# Side-chain replacements in a nanobody against an ACT domain-containing protein

The target was an ACT domain-containing protein from Bacillota.

Target sequence: MLVKQLSVFMENRPGRLYKLTHALGKEGIDFVTLSIADTKDFGIVRFIARDNERAFEILKNEGFTVGITELIGVEVADKPNALAEVVALMEQENINIEYLYSFVLTNHNTAKILMRVNDTERAVKILEQKGIKLLSEKIL

Starting nanobody, numbered sequentially along the chain: QLQLVESGGGLVQAGGSLRLSCTASGSIGNAGWFRQGPGKEREFVAYINGSATDKYYADSVKGRFTISRDNAKNTLYLQMNSLKSEDTAVYYCAAIRALNLKVSVWGKGTRVTVSS

Co-folded model of the target and the binder:
């Protein structure tokens, strides 16, 4: 069970992030989480919206280069070493984490970690075997 | 230490095609091609993730250039079609960190000259 992230490629030009957030904002799209990887040349805006399907269609219709990326979501205790334990487990099992980011939703003492790995099926099995709670989009 | 070596550059007439290769000394994760034209800043050309499921292109090359990879050979490719004089540049392959898209290793570059 994987979390679907939207990934928007943009060349590094003035006003491009504004155009994206404006296109979604005028349609009332609400973000669950957003992370930006950006350089002087280009960037990838990575986010989850509460209505991913509608957000995808809006951006596609506006001419953005948008894709869907599947991530593993895990819920861990909001403690200093909880993230480190997940990272260590992936390293121990020789699974490369391509990237990760975290967020906390209101009303919980837990952190939610979204990660992209090079071996998703095996990572999911290992996380389940260790009793780590996996997220789905409906739980977010 | 990872090293990247480009090849396949050369002189080609406008409208022609060229295929660049980038051979790595080890496994590459996410990667891309950049170029630097005469008197210009280095600019992004194309991006590919480790599994080759995500590919992105600068607007100036979209539809004409195709990035690909052969992970068994630790090799990246850039197929360049319908070349224009504006494509004249030194082309660099690069290893790119997935998290922040920073280049971790640059290749030495290969020169492409497009004549009219």
């Amino acid at each position: 069970m994987l979390v679907k992230q939207l990934s928007v490629f943009m060349e590094n030009r003035p006003g491009r992030l504004y155009k994206l957030t404006h296109a979604l904002g005028k349609e009332g799209i609400d973000f669950v989480t957003l992370s930006i990887a950006d350089t002087k040349d280009f960037g990838i805006v990575r986010f989850i919206a509460r209505d991913n399907e509608r957000a995808f269609e809006i951006l596609k219709n506006e001419g953005f280069t948008v894709g869907i990326t599947e991530l593993i979501g895990v819920e861990v205790a909001d403690k200093p070493n909880a993230l480190a334990e997940v990272v260590a487990l992936m390293e121990q099992e020789n699974i490369n984490i391509e990237y990760l980011y975290s967020f906390v939703l209101t009303n919980h003492n837990t952190a939610k970690i979204l990660m992209r790995v090079n071996d998703t099926e095996r990572a999911v099995k290992i996380l389940e075997q260790k009793g780590i709670k996996l997220l789905s989009e409906k739980i977010l | 230490q990872l090293q990247l070596v480009e090849s396949g550059g050369g002189l080609v007439q406008a409208g022609g095609s060229l295929r660049l290769s980038c051979t790595a000394s080890g496994s590459i994760g996410n990667a891309g091609w950049f170029r630097q034209g005469p008197g210009k800043e280095r600019e992004f050309v194309a991006y590919i993730n480790g599994s080759a499921t995500d590919k992105y292109y600068a607007d100036s090359v979209k539809g004409r250039f195709t990035i690909s990879r052969d992970n068994a050979k630790n090799t990246l490719y850039l197929q360049m079609n319908s070349l224009k004089s504006e494509d004249t540049a030194v082309y660099y392959c690069a290893a790119i960190r997935a998290l922040n898209l920073k280049v971790s290793v640059w290749g030495k570059g290969t020169r492409v000259t497009v004549s009219s």

All structures and effects on binding were computed, not measured.

## Trial 1: Leu101→Met

Leu101→Met in the binder's CDR3 weakened the modelled interaction relative to the start, which remained the reference. Leucine had nestled against target Ala37, Phe42, Gly43 and Ile44. The variant could not be placed reliably, so a poorer fit for the unbranched methionine was only an inference.

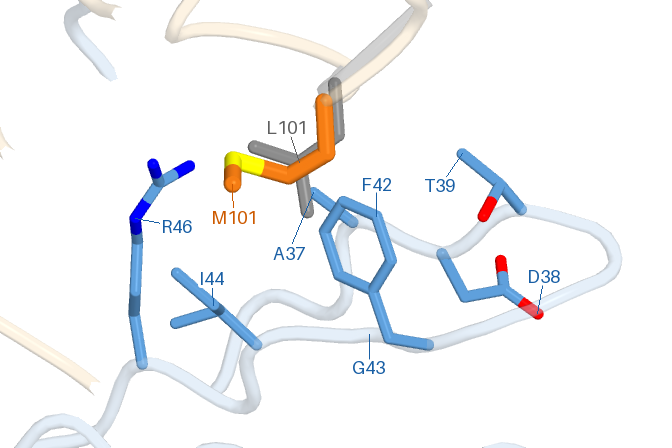
Leu101→Met near target Ala37, Phe42, Gly43 and Ile44, with the old side chain gray, the new one orange and target residues blue. Only one of the repeated predictions is pictured each time, with dashes for its possible hydrogen bonds; some don't hold up in repeat predictions, and the text doesn't count them.

## Trial 2: Asp54→Glu

The modelled interaction grew stronger with Asp54→Glu in CDR2. Aspartate had only grazed target Thr69, whereas glutamate hydrogen-bonded to it and lay against it, probably thanks to its extra methylene. Binder Ser51 also gained a hydrogen bond to target Arg116. This variant became the reference.

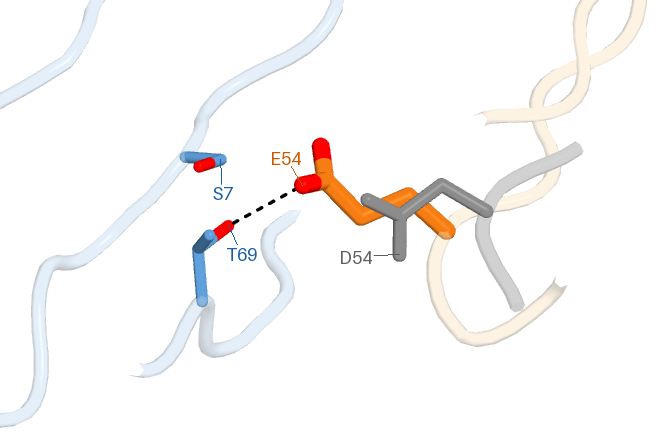
Asp54→Glu beside target Ser7 and Thr69.

## Trial 3: Gly50→Arg

Gly50→Arg, also in CDR2, strengthened the modelled interaction and was carried forward. Glycine had made no lasting contact, while arginine formed a salt bridge with target Glu98 and rested against target Asn118. Binder Ala98 also gained contact with target Tyr99. These gains apparently outweighed the loss of binder Glu54's packing against target Thr69 and of a backbone hydrogen bond from binder Arg42 to target Lys40.

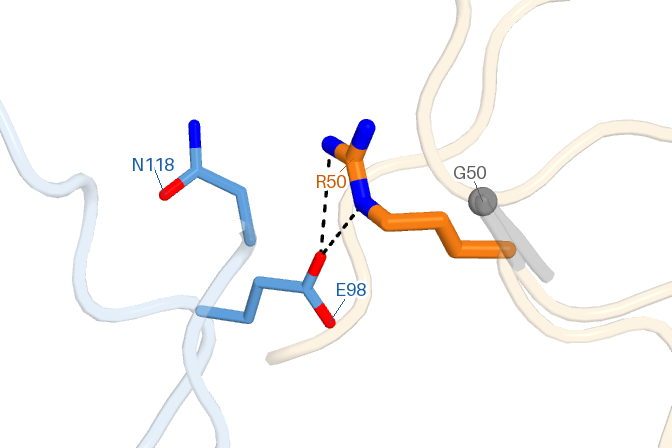
Gly50→Arg beside target Glu98 and Asn118.

## Trial 4: Glu54→Ser

With Glu54→Ser, the modelled interaction became weaker, so glutamate stayed. Serine touched target Phe9 but seemed too short to keep the hydrogen bond to target Thr69. Nearby aromatic contacts also rearranged, with binder Tyr47 meeting target Phe9 and binder Phe44 leaving it.

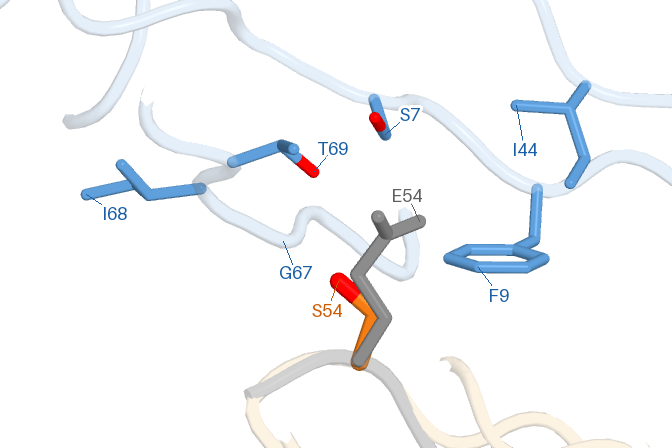
Glu54→Ser with target Ser7, Phe9 and Thr69.

## Trial 5: Lys55→Ile

Lys55→Ile left the modelled interaction essentially unchanged and was not kept. Neither side chain at this position, next to binder Glu54, engaged the target consistently. A new contact between Glu54 and target Ser7 brought no evident benefit.

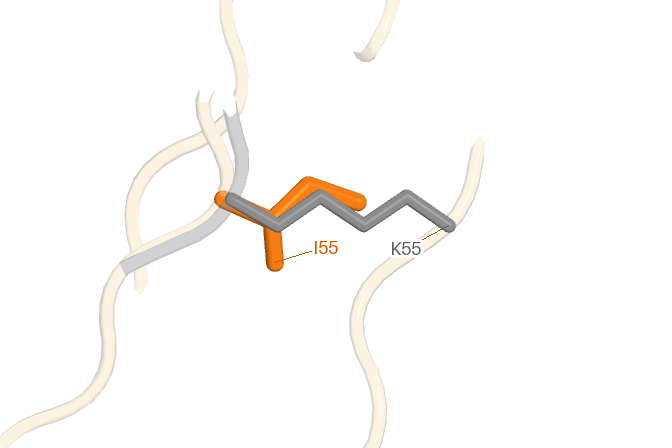
Lys55→Ile, with no target residue near enough to draw.

## Trial 6: Ala98→Glu

Ala98→Glu in CDR3 made the modelled interaction much weaker. Alanine had fitted against target Glu98 and Tyr99, its backbone hydrogen-bonded to target Arg46. The new glutamate kept that bond and formed a salt bridge with target Arg116, but sat close to the negative charge of target Glu98. Binder Arg50 and Ser51 lost their target contacts, suggesting both repulsion and competition for partners.

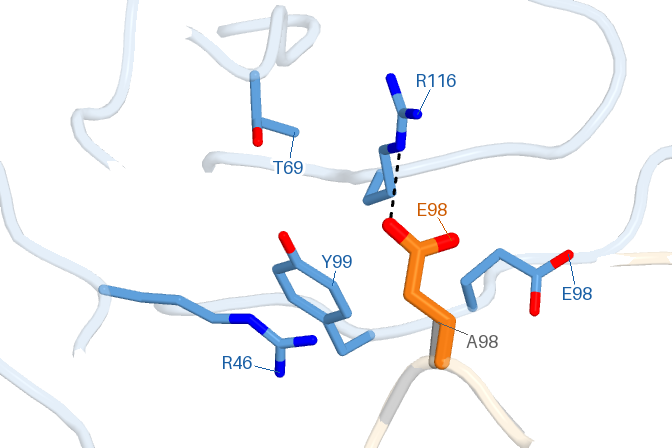
Ala98→Glu among target Arg46, Glu98, Tyr99 and Arg116.

## Trial 7: Leu101→Gly

The modelled interaction weakened sharply with Leu101→Gly. No dependable structure emerged, but removing the side chain presumably left the patch around target Ala37, Phe42 and Ile44 without its nonpolar partner. Glycine may also have loosened the loop.

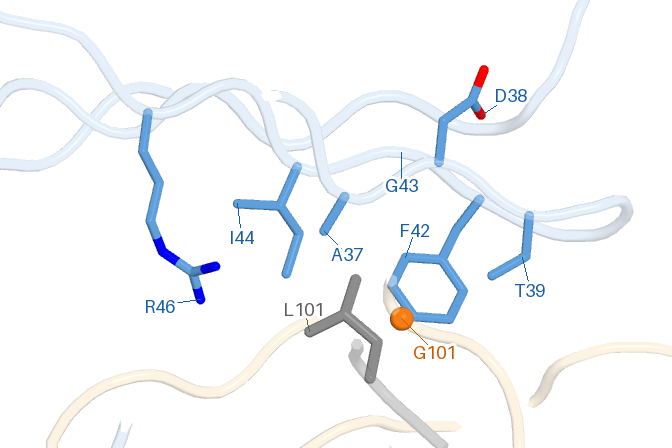
Leu101→Gly near target Ala37, Phe42, Gly43 and Ile44.

## Trial 8: Ala98→Tyr

Ala98→Tyr gave a far weaker modelled interaction. Tyrosine added hydrogen bonds to target Gln5, Arg46 and Tyr99, yet binder Leu99 lost its hold on the latter two, and binder Arg50 left target Asn118. The ring seemed to make its contacts at its neighbours' expense.

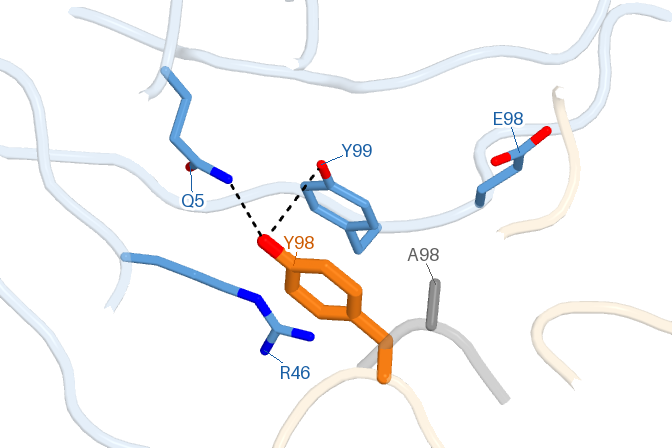
Ala98→Tyr among target Gln5, Arg46, Glu98 and Tyr99.

## Trial 9: Arg50→Trp

Arg50→Trp greatly weakened the modelled interaction. Tryptophan merely brushed target Glu98 and Asn118, both of which arginine had engaged. A rigid, neutral ring could not replace the salt bridge, which probably accounted for part of the loss.

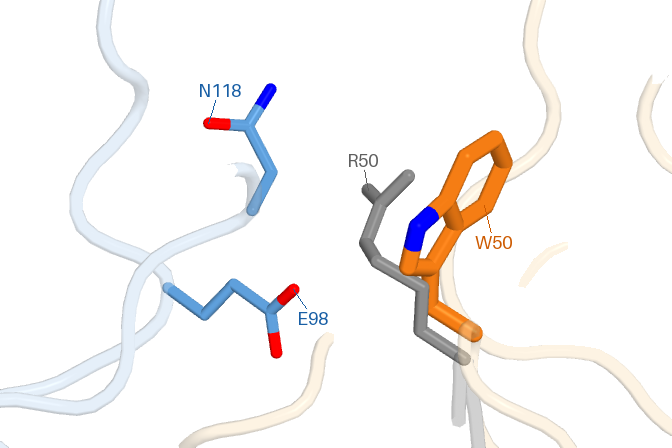
Arg50→Trp beside target Glu98 and Asn118.

## Trial 10: Tyr47→Val

After Tyr47→Val, at the edge of CDR2, the modelled interaction was much weaker. Tyrosine had covered target Phe42 and Ile44, while valine met Phe9 and Phe42 as the binder shifted position. Binder Asn49 and Glu54 gained contacts, but Phe44, Arg50 and Ser51 lost some. The large ring likely helped seat the nanobody on the target's strands.

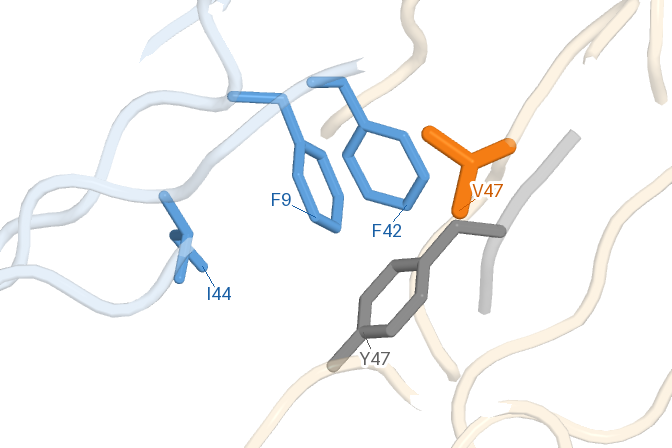
Tyr47→Val with target Phe9, Phe42 and Ile44.

## Trial 11: Ala98→Gln

Ala98→Gln weakened the modelled interaction by a wide margin. The variant's placement was too uncertain for contacts to explain this. Because glutamine is neutral, the result suggested that size mattered beside target Glu98 and Tyr99 even without charge repulsion.

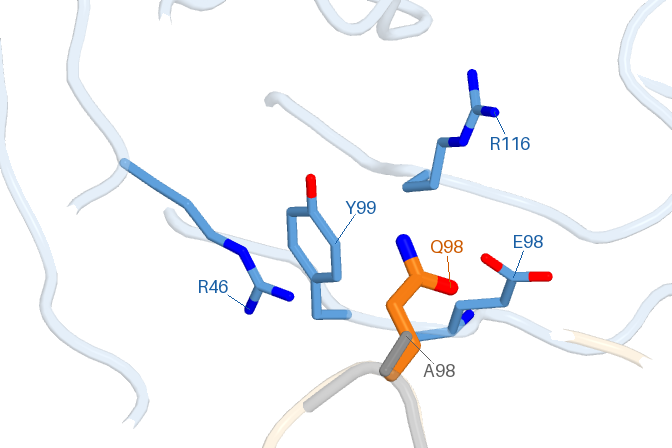
Ala98→Gln, overlaid on the reference pose, near target Arg46, Glu98, Tyr99 and Arg116.

## Trial 12: Leu99→Asp

Leu99→Asp in CDR3 made the modelled interaction stronger, and it joined Arg50 and Glu54 in the reference. Like leucine, aspartate lay against target Tyr99, but the backbone hydrogen bond to target Arg46 disappeared. The contacts did not explain the gain, although longer-range attraction to that arginine was a possibility.

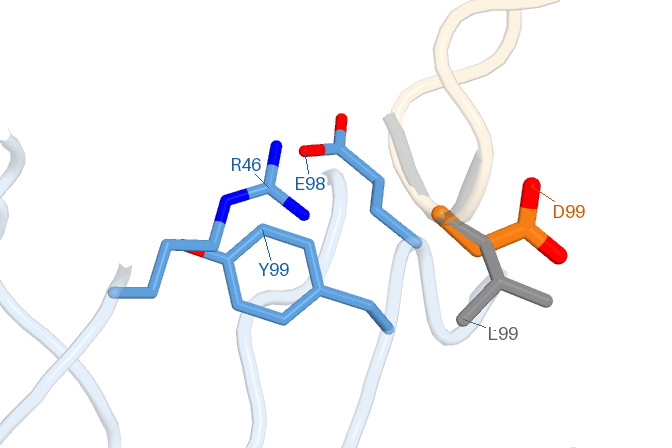
Leu99→Asp near target Arg46, Glu98 and Tyr99.

## Trial 13: Arg50→Trp

Repeated with Asp99 in the binder, Arg50→Trp weakened the modelled interaction. This time tryptophan hydrogen-bonded to target Glu98 and kept the packing against target Asn118. That may explain why the penalty was milder than in trial 9, though a neutral hydrogen bond still appeared worth less than the salt bridge.

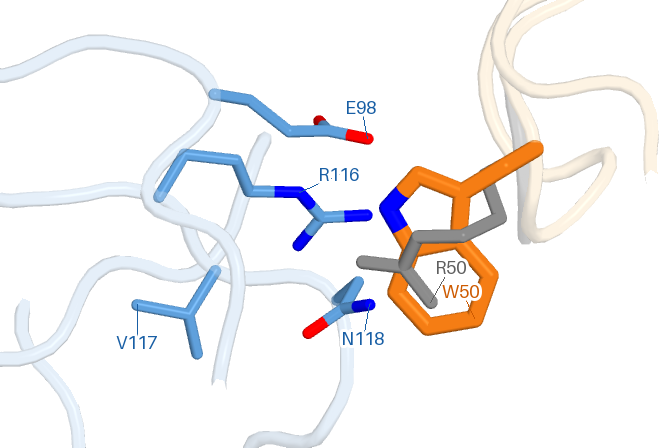
Arg50→Trp with target Glu98, Arg116, Val117 and Asn118.

## Trial 14: Ala98→Trp

A much weaker modelled interaction followed Ala98→Trp. Tryptophan leaned on target Tyr99 but gave up alanine's contact with target Glu98 and its backbone bond to target Arg46. Binder Arg50 also lost its partners. New links from binder Thr53 to target Arg116 and from binder Glu54 to target Arg46 evidently did not compensate.

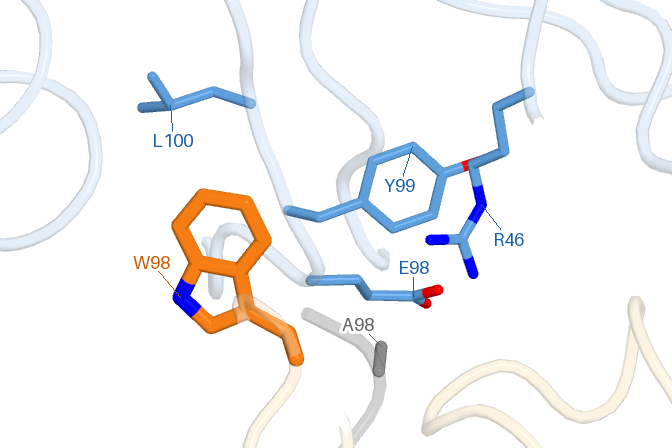
Ala98→Trp among target Arg46, Glu98, Tyr99 and Leu100.

## Trial 15: Tyr56→Ile

Tyr56→Ile, on the strand following the CDR2 loop, left the modelled interaction far weaker. Isoleucine still touched target Phe9 and Ile44 but exchanged Thr65 for Phe42. Binder Lys62 lost its hydrogen bond to target Thr65, and binder Phe44 parted from target Phe9. Hydrophobicity alone seemed insufficient without the ring's reach and flat shape.

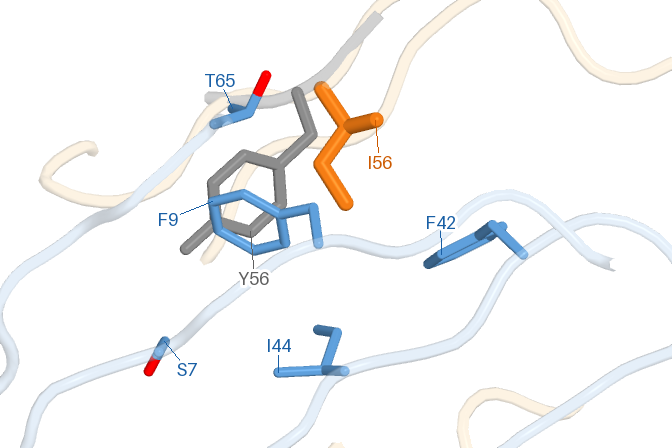
Tyr56→Ile with target Phe9, Phe42, Ile44 and Thr65.

## Trial 16: Arg50→His

The modelled interaction got weaker with Arg50→His. Arginine's contacts with target Glu98 and Asn118 vanished, and nothing persistent replaced them. Histidine, shorter and mostly uncharged at neutral pH, was probably a poor partner for that carboxylate.

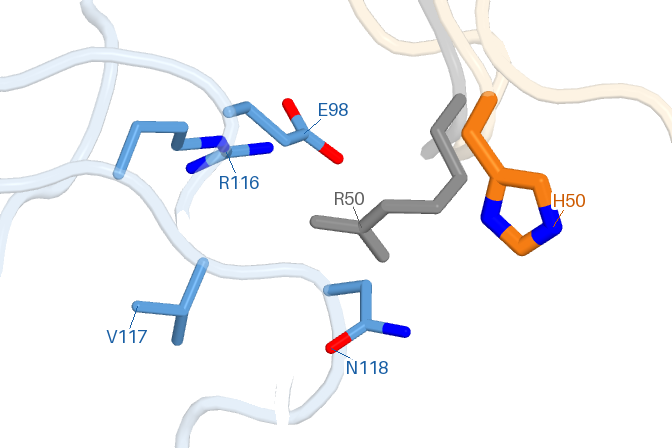
Arg50→His near target Glu98, Arg116 and Asn118.

## Trial 17: Ala98→Tyr

Ala98→Tyr, now next to binder Asp99, weakened the modelled interaction severely. Tyrosine contacted only target Tyr99, and the backbone bond to target Arg46 was lost. Binder Arg50 disengaged from target Glu98 and Asn118, again suggesting that bulk in this part of CDR3 disturbed CDR2.

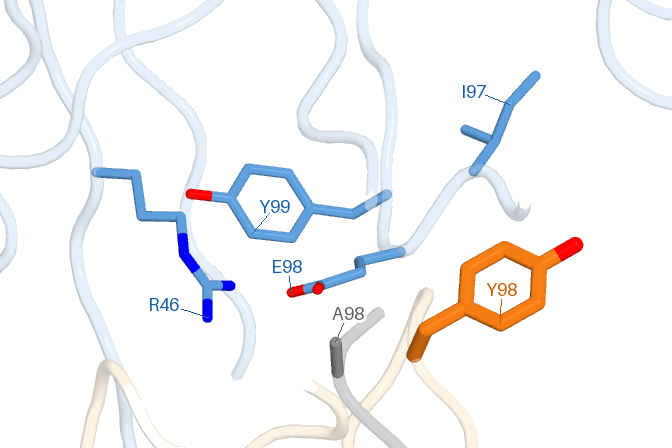
Ala98→Tyr among target Arg46, Ile97, Glu98 and Tyr99.

## Trial 18: Glu54→Gln

Glu54→Gln produced a weaker modelled interaction. Glutamine kept the hydrogen bond to target Thr69 and added another to the backbone of target Ile68, so the contacts did not account for the result. Since the side chains are similar in length, glutamate's charge may have contributed.

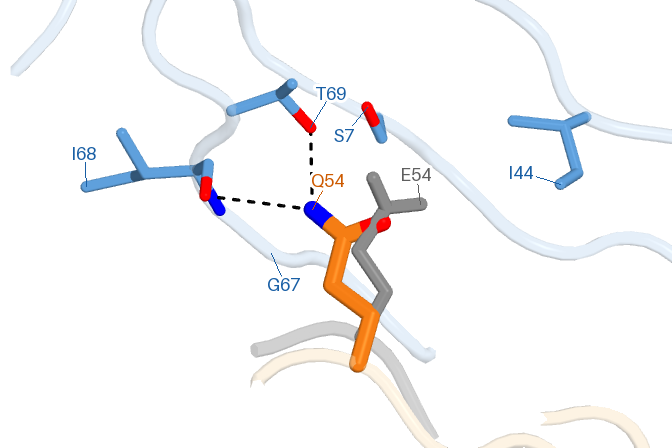
Glu54→Gln beside target Ser7, Ile68 and Thr69.

## The best design and what the predictions favored

The top-ranked variant was Gly50→Arg/Asp54→Glu/Leu99→Asp, from trial 12. Its modelled interaction was much stronger than that of the start, and its interface was predicted with confidence.

Final sequence: QLQLVESGGGLVQAGGSLRLSCTASGSIGNAGWFRQGPGKEREFVAYINRSATEKYYADSVKGRFTISRDNAKNTLYLQMNSLKSEDTAVYYCAAIRADNLKVSVWGKGTRVTVSS

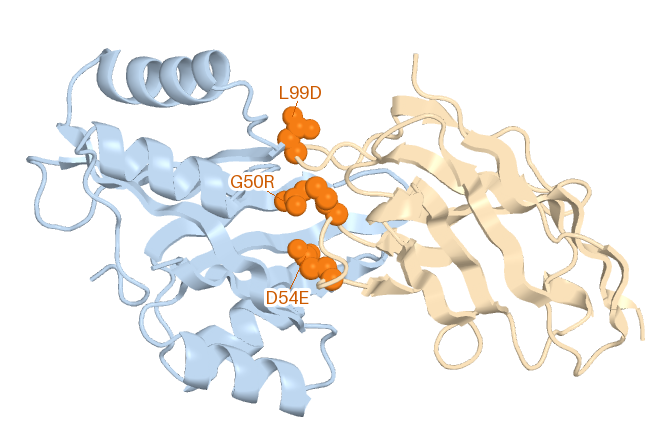
The whole final complex, with the target pale blue, the binder pale orange and the side chains of Gly50→Arg/Asp54→Glu/Leu99→Asp as orange spheres.

The predictions favored broad nonpolar cover over target Phe9, Phe42 and Ile44, supplied by binder Phe44, Tyr47, Tyr56 and Leu101. Tyrosine beat the smaller aliphatic residues tried at 47 and 56, and leucine beat methionine and glycine at 101.

Around that core, they favored a long, positive side chain at binder position 50 to pair with target Glu98, and glutamate at 54 to reach target Thr69. Aspartate was preferred to leucine at 99 for unclear reasons, while the replacement at 55 made little difference. Binder Phe44, Ser51, Asp59 and Lys62 contacted the target but were never varied.

The clearest thing to avoid was enlarging binder Ala98: acidic, neutral polar and aromatic replacements all made the modelled interaction much weaker, even when they added hydrogen bonds. There, the predictions favored a small residue that preserved the backbone bond to target Arg46 and left the surrounding contacts intact.